Biochemist: The target is the bacterial histidine biosynthesis bifunctional protein HisIE.

Target sequence: MSEQPPQLRAAVVQDAATQQVLMLAWMDTEALERTIATGEVHFWSRSRRRLWRKGETSGNVLLLRDLSIDCDGDAILVRATPTGPVCHTGAATCFRPLTDGDR

Starting minibinder: GGSLDESMREFQQRAADVARQSSKAENEADVRALQRELDRIARDARRAEREFRGSAAGREFFAFMDSIIRVTRDMLRMLKRRLRRRAARAAASR

This is the structural model for those sequences.
């Protein structure tokens, strides 16, 4: 058993101007360090098991505006300025209304 | 750019350095040193803010720095507690 479990936190990303929730992802300490150092939002990819910069391939980076941590330290609120569509579908946000087809 | 741009780069780099060094912290003393550096960053930022508060860009940057400093302070506090618990478990296992 690991003596130092991962410090992986959920990251809720919000458009700093519109307050729209854009996406949910995950950050470890390295992702947070890189986000602070560059002003561009980085995450930990659980599927690829590596650091990634949002928009590193598409160019649709998220420019960091503010960081907050929740009261239990389990989640980070990342307020950012998107430079293009946030979702791989081309949408501004990765969220849409839940419909009967989603049940 | 101007002296605001230079201050922005300096403060961002100093804050990132604290975050980077936190991943290398091995004990509570390491974290206390980082907490002291973060306190210096906060004091320097408050001083620099007075020079640049006449512009929207300056006000926005130093509000951003305040956010970064608060999150980093919380992160260091949580890390310190984790290292303390790790040390206690190691001592109990001996």
């Amino acid at each position: 058993m690991s003596e130092q479990p991962p410090q992986l936190r959920a990251a809720v990303v919000q458009d700093a101007a519109t307050q729209q929730v854009l996406m949910l992802a995950w950050m470890d300490t390295e992702a947070l360090e890189r986000t602070i150092a560059t002003g561009e939002v980085h995450f930990w990819s659980r599927s690829r098991r590596r650091l990634w910069r949002k928009g590193e391939t598409s160019g649709n980076v998220l420019l960091l505006r503010d960081l907050s941590i929740d009261c239990d330290g389990d989640a980070i609120l990342v307020r950012a300025t998107p430079t293009g569509p946030v979702c791989h579908t081309g949408a501004a946000t990765c969220f849409r209304p839940l419909t009967d087809g989603d049940r | 750019g101007g002296s605001l741009d230079e201050s922005m780069r300096e403060f961002q780099q100093r804050a990132a350095d604290v975050a980077r060094q936190s991943s290398k912290a091995e004990n509570e003393a390491d974290v206390r040193a980082l907490q002291r550096e973060l306190d210096r960053i906060a004091r320097d930022a408050r001083r620099a803010e007075r020079e640049f508060r006449g512009s929207a860009a300056g006000r926005e940057f130093f509000a951003f720095m305040d956010s970064i400093i608060r999150v980093t302070r919380d992160m260091l506090r949580m890390l310190k507690r984790r290292l303390r618990r790790r040390a206690a478990r190691a001592a109990a296992s001996r």

Structural biologist: All structures and effects on binding discussed here are computed, not measured.

Biochemist: What does the edit Q12A do in the binder's first helix?

Structural biologist: It is predicted to bind far worse than the starting design, which remains our reference. Binder Q12 hydrogen-bonds to the backbone of target I36. Alanine's methyl group cannot make that bond and probably falls short of the surface, and the variant has no reliable placement on the target.

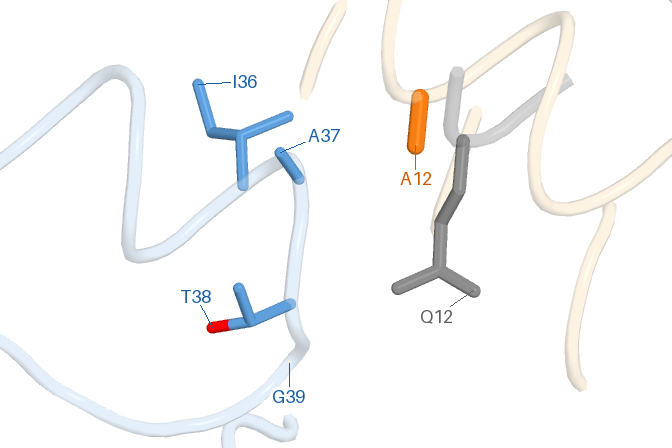
Q12A beside target I36, A37, T38 and G39, with the old side chain gray, the new one orange and target residues blue. Here and below, any dashes link polar atoms that lie close in one sampled model; the description keeps to bonds found in a majority of the models.

Biochemist: What about M78T, in helix 3?

Structural biologist: The calculation strongly disfavors it. Binder M78 lies against target G73, in a loop, whereas the threonine variant finds no convincing binding mode. Glycine leaves the backbone exposed, and a long, flexible methionine may cover it where a short, branched side chain cannot.

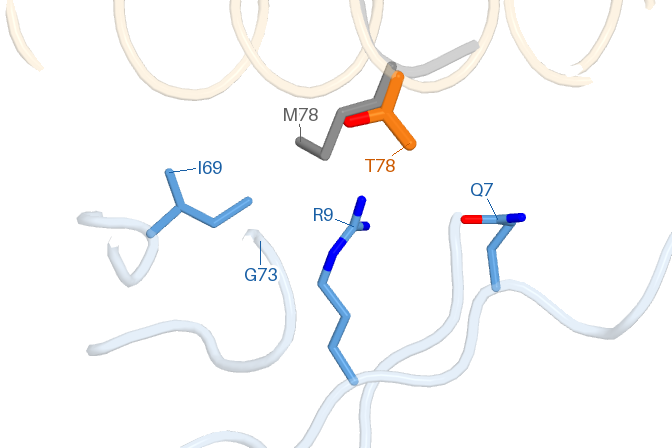
M78T overlaid on the reference pose, near target I69 and G73.

Biochemist: How does A16L fare in helix 1?

Structural biologist: It is expected to hurt badly. Binder A16 nestles against I36 and A37 on a target helix, and with leucine the arrangement of the complex becomes uncertain. The two helices probably approach too closely to admit the extra bulk.

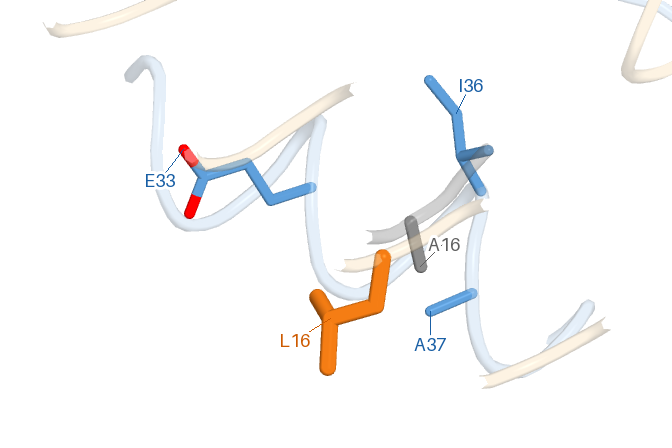
A16L with target E33, I36 and A37.

Biochemist: And S23T, farther along that helix?

Structural biologist: That variant is predicted to bind worse. Serine only grazes target T29, and threonine makes fuller contact, but binder S67 loses its hydrogen bond to the backbone of target L67. The added methyl may shift the binder, trading a local gain for a loss on another helix.

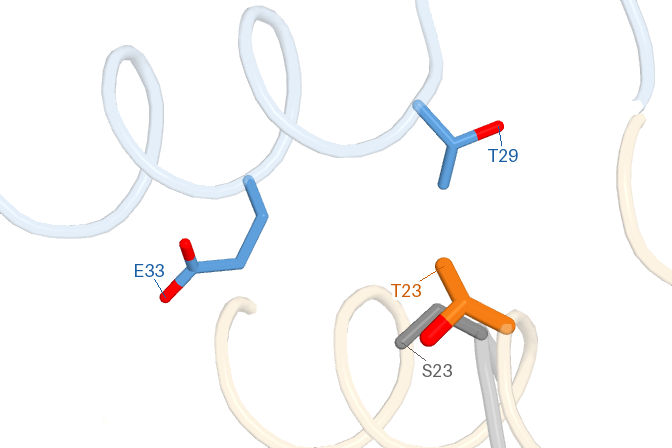
S23T next to target T29 and E33.

Biochemist: What happens with A15R, also in helix 1?

Structural biologist: It is computed to be highly unfavorable. Binder A15 just brushes target I36, and the arginine variant cannot be placed with confidence. Even a marginal contact may leave little room for a long, charged side chain.

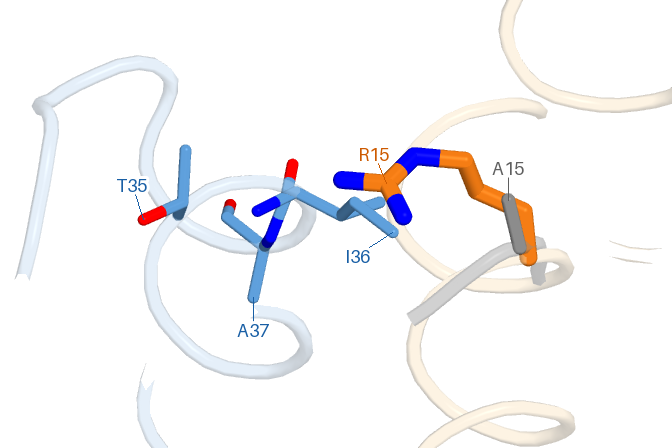
A15R superimposed on the reference pose, beside target T35, I36 and A37.

Biochemist: How does S67Y compare, over in helix 3?

Structural biologist: It is expected to reduce affinity sharply. Binder S67 hydrogen-bonds to target D66 and the backbone of target L67, along a strand. Tyrosine yields no dependable complex, presumably because its ring crowds the strand and carries the hydroxyl too far out.

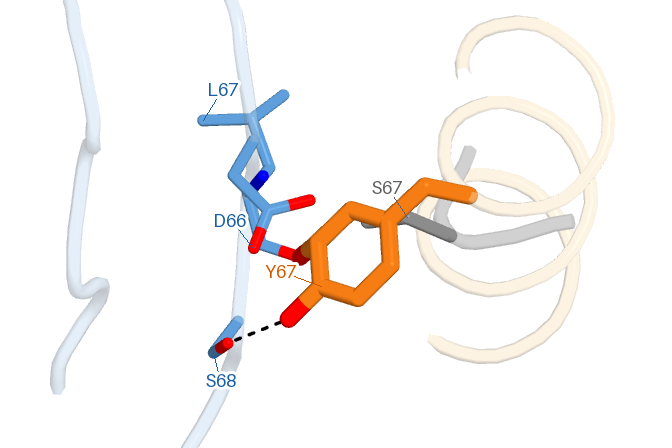
S67Y against target D66, L67 and S68.

Biochemist: What does F64S do, a turn earlier?

Structural biologist: It is predicted to bind better and becomes the reference. Phenylalanine rests on target L64 and R65, which serine hardly reaches. Elsewhere, binder M75 gains contact with target I69, and binder Q12 exchanges its hydrogen bond for packing against target A37. Binder A19 and I68 lose contact with target E33 and L67, respectively. Removing the ring may let the binder settle differently, though these mixed changes don't clearly explain the gain.

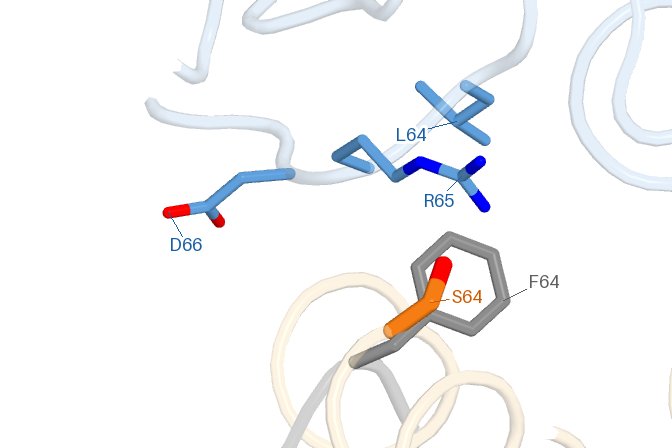
F64S alongside target L64, R65 and D66.

Biochemist: With F64S carried forward, what about S67K?

Structural biologist: It is strongly disfavored by the calculation. In the reference, binder S67 still hydrogen-bonds to target D66 and L67, while lysine leaves the binding mode unresolved. A positive charge might seem suited to the aspartate, but this spot apparently needs a short side chain that can bond close to the strand.

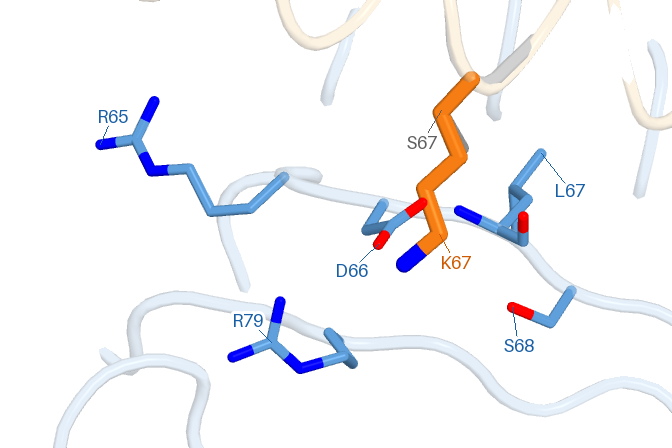
S67K laid onto the reference pose, near target R65, D66, L67 and S68.

Biochemist: Back in helix 1, how does Q12V turn out?

Structural biologist: Predicted binding is much worse. Binder Q12 now leans on target A37, and no trustworthy pose emerges with valine. Valine is probably too short, and its branching near the backbone is also less suited to a helix.

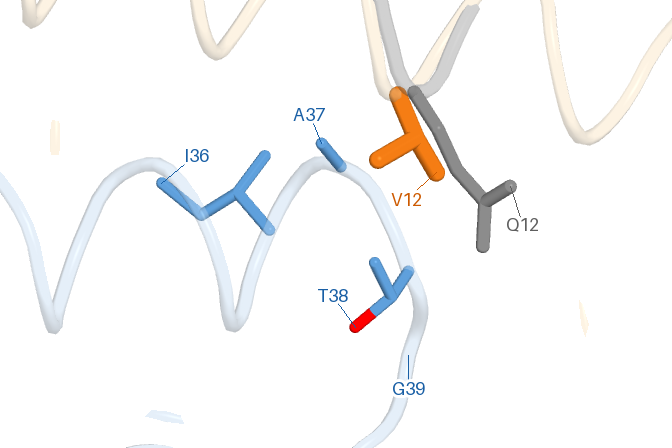
Q12V overlaid on the reference pose, with target I36 through G39.

Biochemist: What is the result for A16G?

Structural biologist: It is expected to hurt considerably. Binder A16 fits against target E33, I36 and A37, but the glycine variant has no well-defined docking position. Losing the methyl likely removes useful packing and may also loosen the binder's helix.

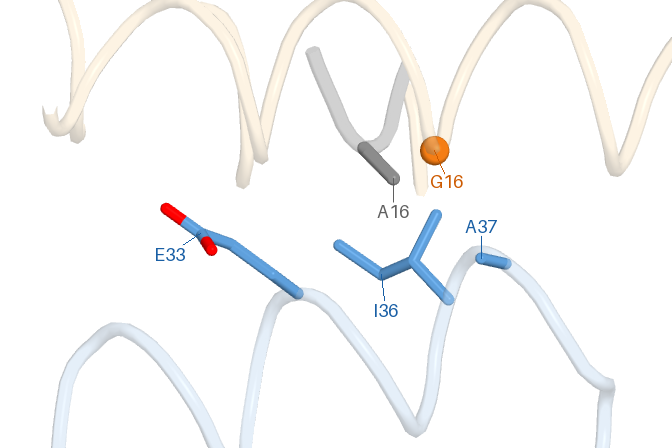
A16G facing target E33, I36 and A37.

Biochemist: And the trial with Q12R?

Structural biologist: That edit is expected to enhance affinity, so it joins F64S in the reference. Arginine keeps glutamine's contact with target A37 and extends to target G39, in the loop beyond the helix. Its long side chain seems suited to lying across the helix end, although no salt bridge appears.

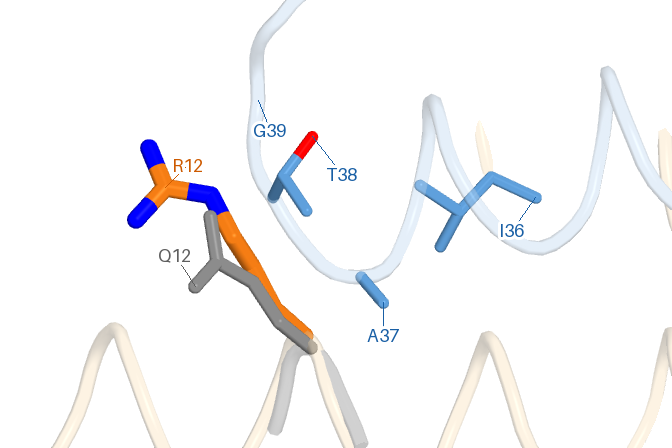
Q12R beside target I36, A37, T38 and G39.

Biochemist: On that background, what does V71E do in helix 3?

Structural biologist: It is computed to be very unfavorable. Binder V71 sits against target L67 and S68, and glutamate gives no credible bound arrangement. The likely cost is burying a negative charge against a largely nonpolar patch.

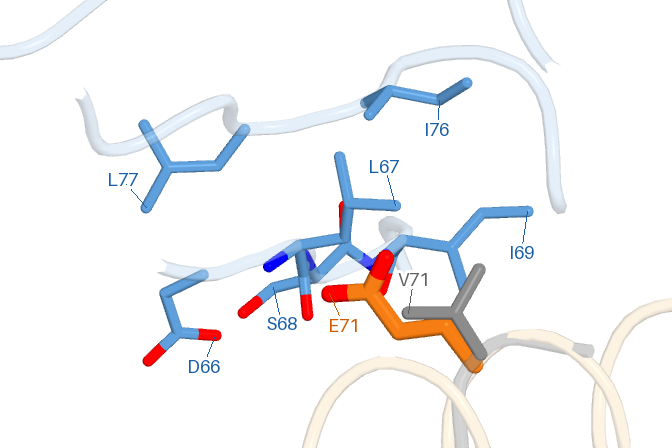
V71E superimposed on the reference pose, near target L67, S68, I69 and I76.

Biochemist: How about R12E?

Structural biologist: It is predicted to bind far worse. Binder R12 spans target A37 and G39, whereas the glutamate variant cannot be positioned reliably. Backbone carbonyls at the end of the target helix could make a negative charge unwelcome, which would explain why the similarly sized glutamine is tolerated.

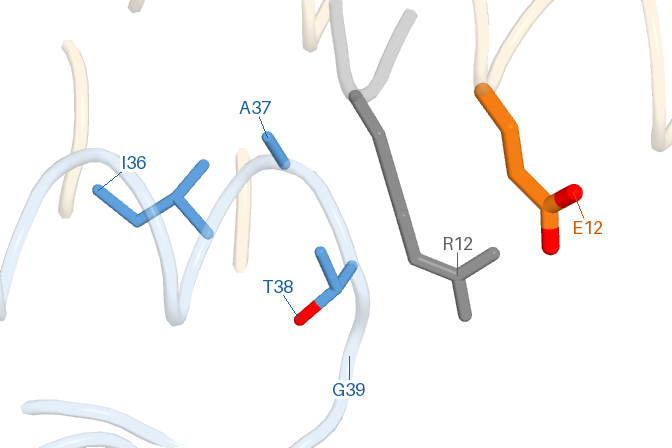
R12E with target I36 through G39.

Biochemist: And R12W at the same position?

Structural biologist: The calculation disfavors it heavily. Arginine's contacts with target A37 and G39 give way to an uncertain pose. Size alone seems insufficient, since a broad, rigid ring lacks the flexibility and polar tip of arginine or glutamine.

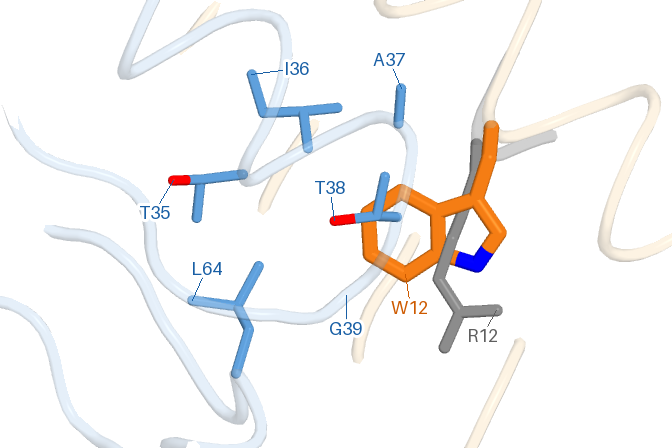
R12W near target I36, A37, G39 and L64.

Biochemist: What comes of A15W?

Structural biologist: It is expected to reduce affinity greatly. Binder A15 makes only glancing contact with target I36, and tryptophan produces no convincing complex. Together with A15R, this suggests that bulk is poorly tolerated here, whether charged or aromatic.

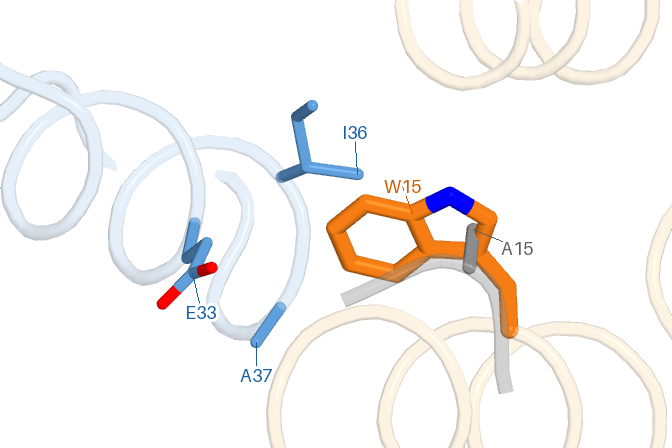
A15W next to target E33, I36 and A37.

Biochemist: How does V71F fare?

Structural biologist: It is favored by the calculation and enters the reference alongside Q12R and F64S. Phenylalanine retains valine's contacts with target L67 and S68 and adds target L32, I69 and I76. The ring appears to fill a hydrophobic recess between the target's helix and strands that valine only partly occupies.

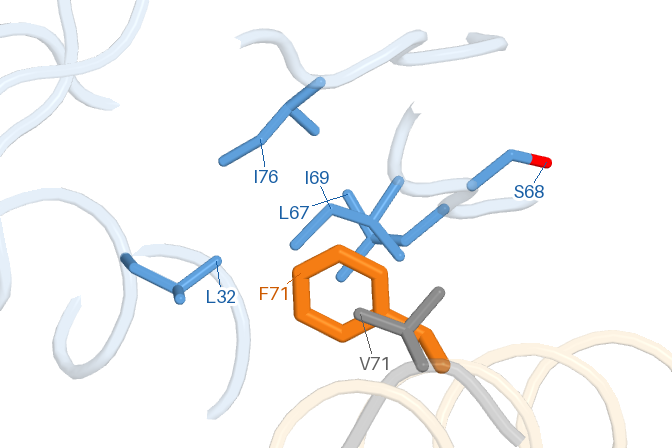
V71F among target L32, L67, S68, I69 and I76.

Biochemist: Against that reference, what does A16V do?

Structural biologist: It is predicted to bind much worse. Valine keeps alanine's contacts with target I36 and A37 but loses target E33. Binder R12 also comes away from target T38 and G39, and binder S23 from target T29. The branched side chain probably wedges the helices apart, and a new salt bridge from binder R20 to target E33 does not compensate.

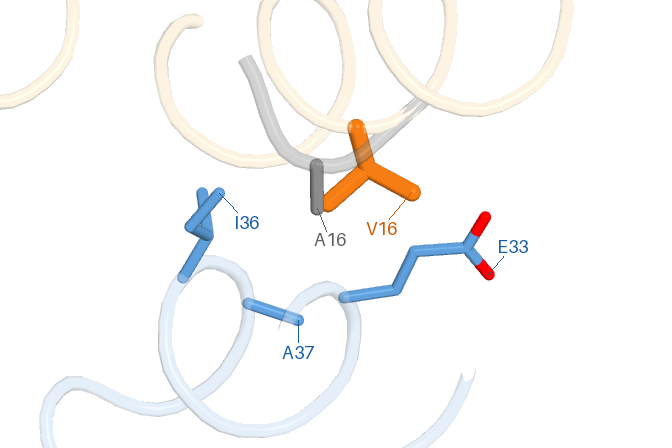
A16V against target E33, I36 and A37.

Biochemist: What about F71Y?

Structural biologist: It is expected to hurt. Tyrosine preserves the ring's contacts with target L32, L67, S68 and I69 but loses target I76, while binder R20 gains a salt bridge to target E33. The hydroxyl may be hard to accommodate in the nonpolar recess, so phenylalanine stays.

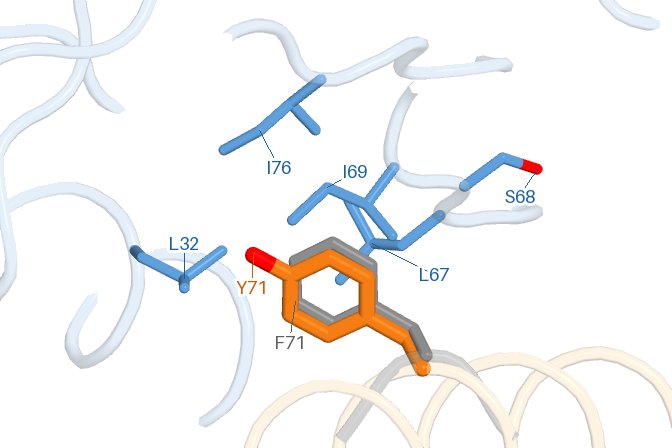
F71Y surrounded by target L32, L67, S68, I69 and I76.

Biochemist: How does A16M compare?

Structural biologist: It is computed to be strongly unfavorable. Methionine touches target E33 and A37 but gives up alanine's contact with target I36. Binder R12 loses target G39, binder S23 loses target T29, and binder S64 loses the hydrogen bond it makes in the reference to the backbone of target R65. Salt bridges form from binder R20 to target E33 and binder R70 to target D66, yet even a flexible side chain seems too large here.

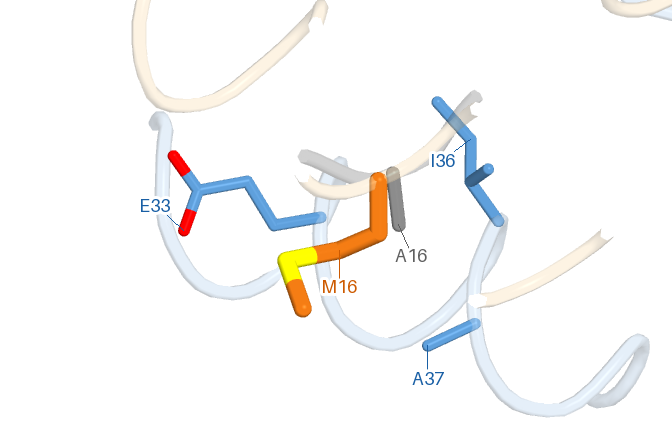
A16M beside target E33, I36 and A37.

Biochemist: Which design comes out best overall?

Structural biologist: The one carrying Q12R+F64S+V71F. It has a confidently modelled interface and is predicted to bind far better than the start.

Its sequence: GGSLDESMREFRQRAADVARQSSKAENEADVRALQRELDRIARDARRAEREFRGSAAGREFFASMDSIIRFTRDMLRMLKRRLRRRAARAAASR

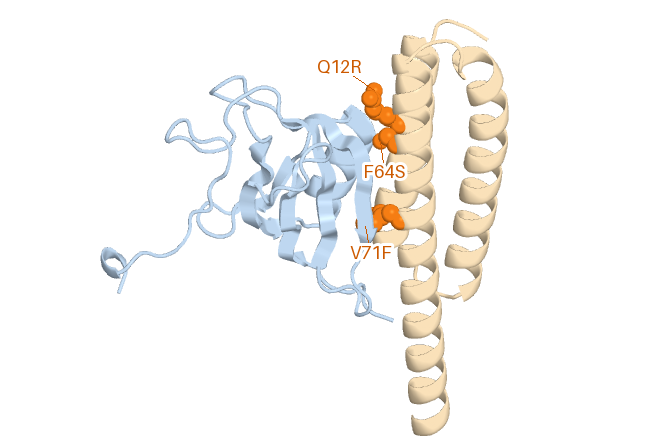
The final complex, with the target pale blue, the binder pale orange and the side chains of Q12R+F64S+V71F as orange spheres.

Biochemist: So what does this target want from a binder?

Structural biologist: The predictions favor two closely fitted helices. On binder helix 1, they prefer arginine at 12, reaching across target A37, T38 and G39, and alanine at 16, where glycine and every larger replacement tried are strongly disfavored. Alanine at 15 and serine at 23 also do better than the bulkier alternatives tried.

On binder helix 3, they favor serines at 64 and 67, which hydrogen-bond along the target strand, followed by hydrophobic side chains. Phenylalanine at 71 occupies the recess around target L32, I69 and I76, and methionine at 78 reaches target I69 and G73. Binder I68 and M75 add nonpolar packing, though no trial tests them.

The calculations argue against bulk at binder positions 15, 16 and 67, negative charge at 12 or 71, shortened side chains at 12 or 78, tryptophan at 12 and a hydroxyl on the ring at 71. Extra salt bridges are not predicted to make up for losing the close fit.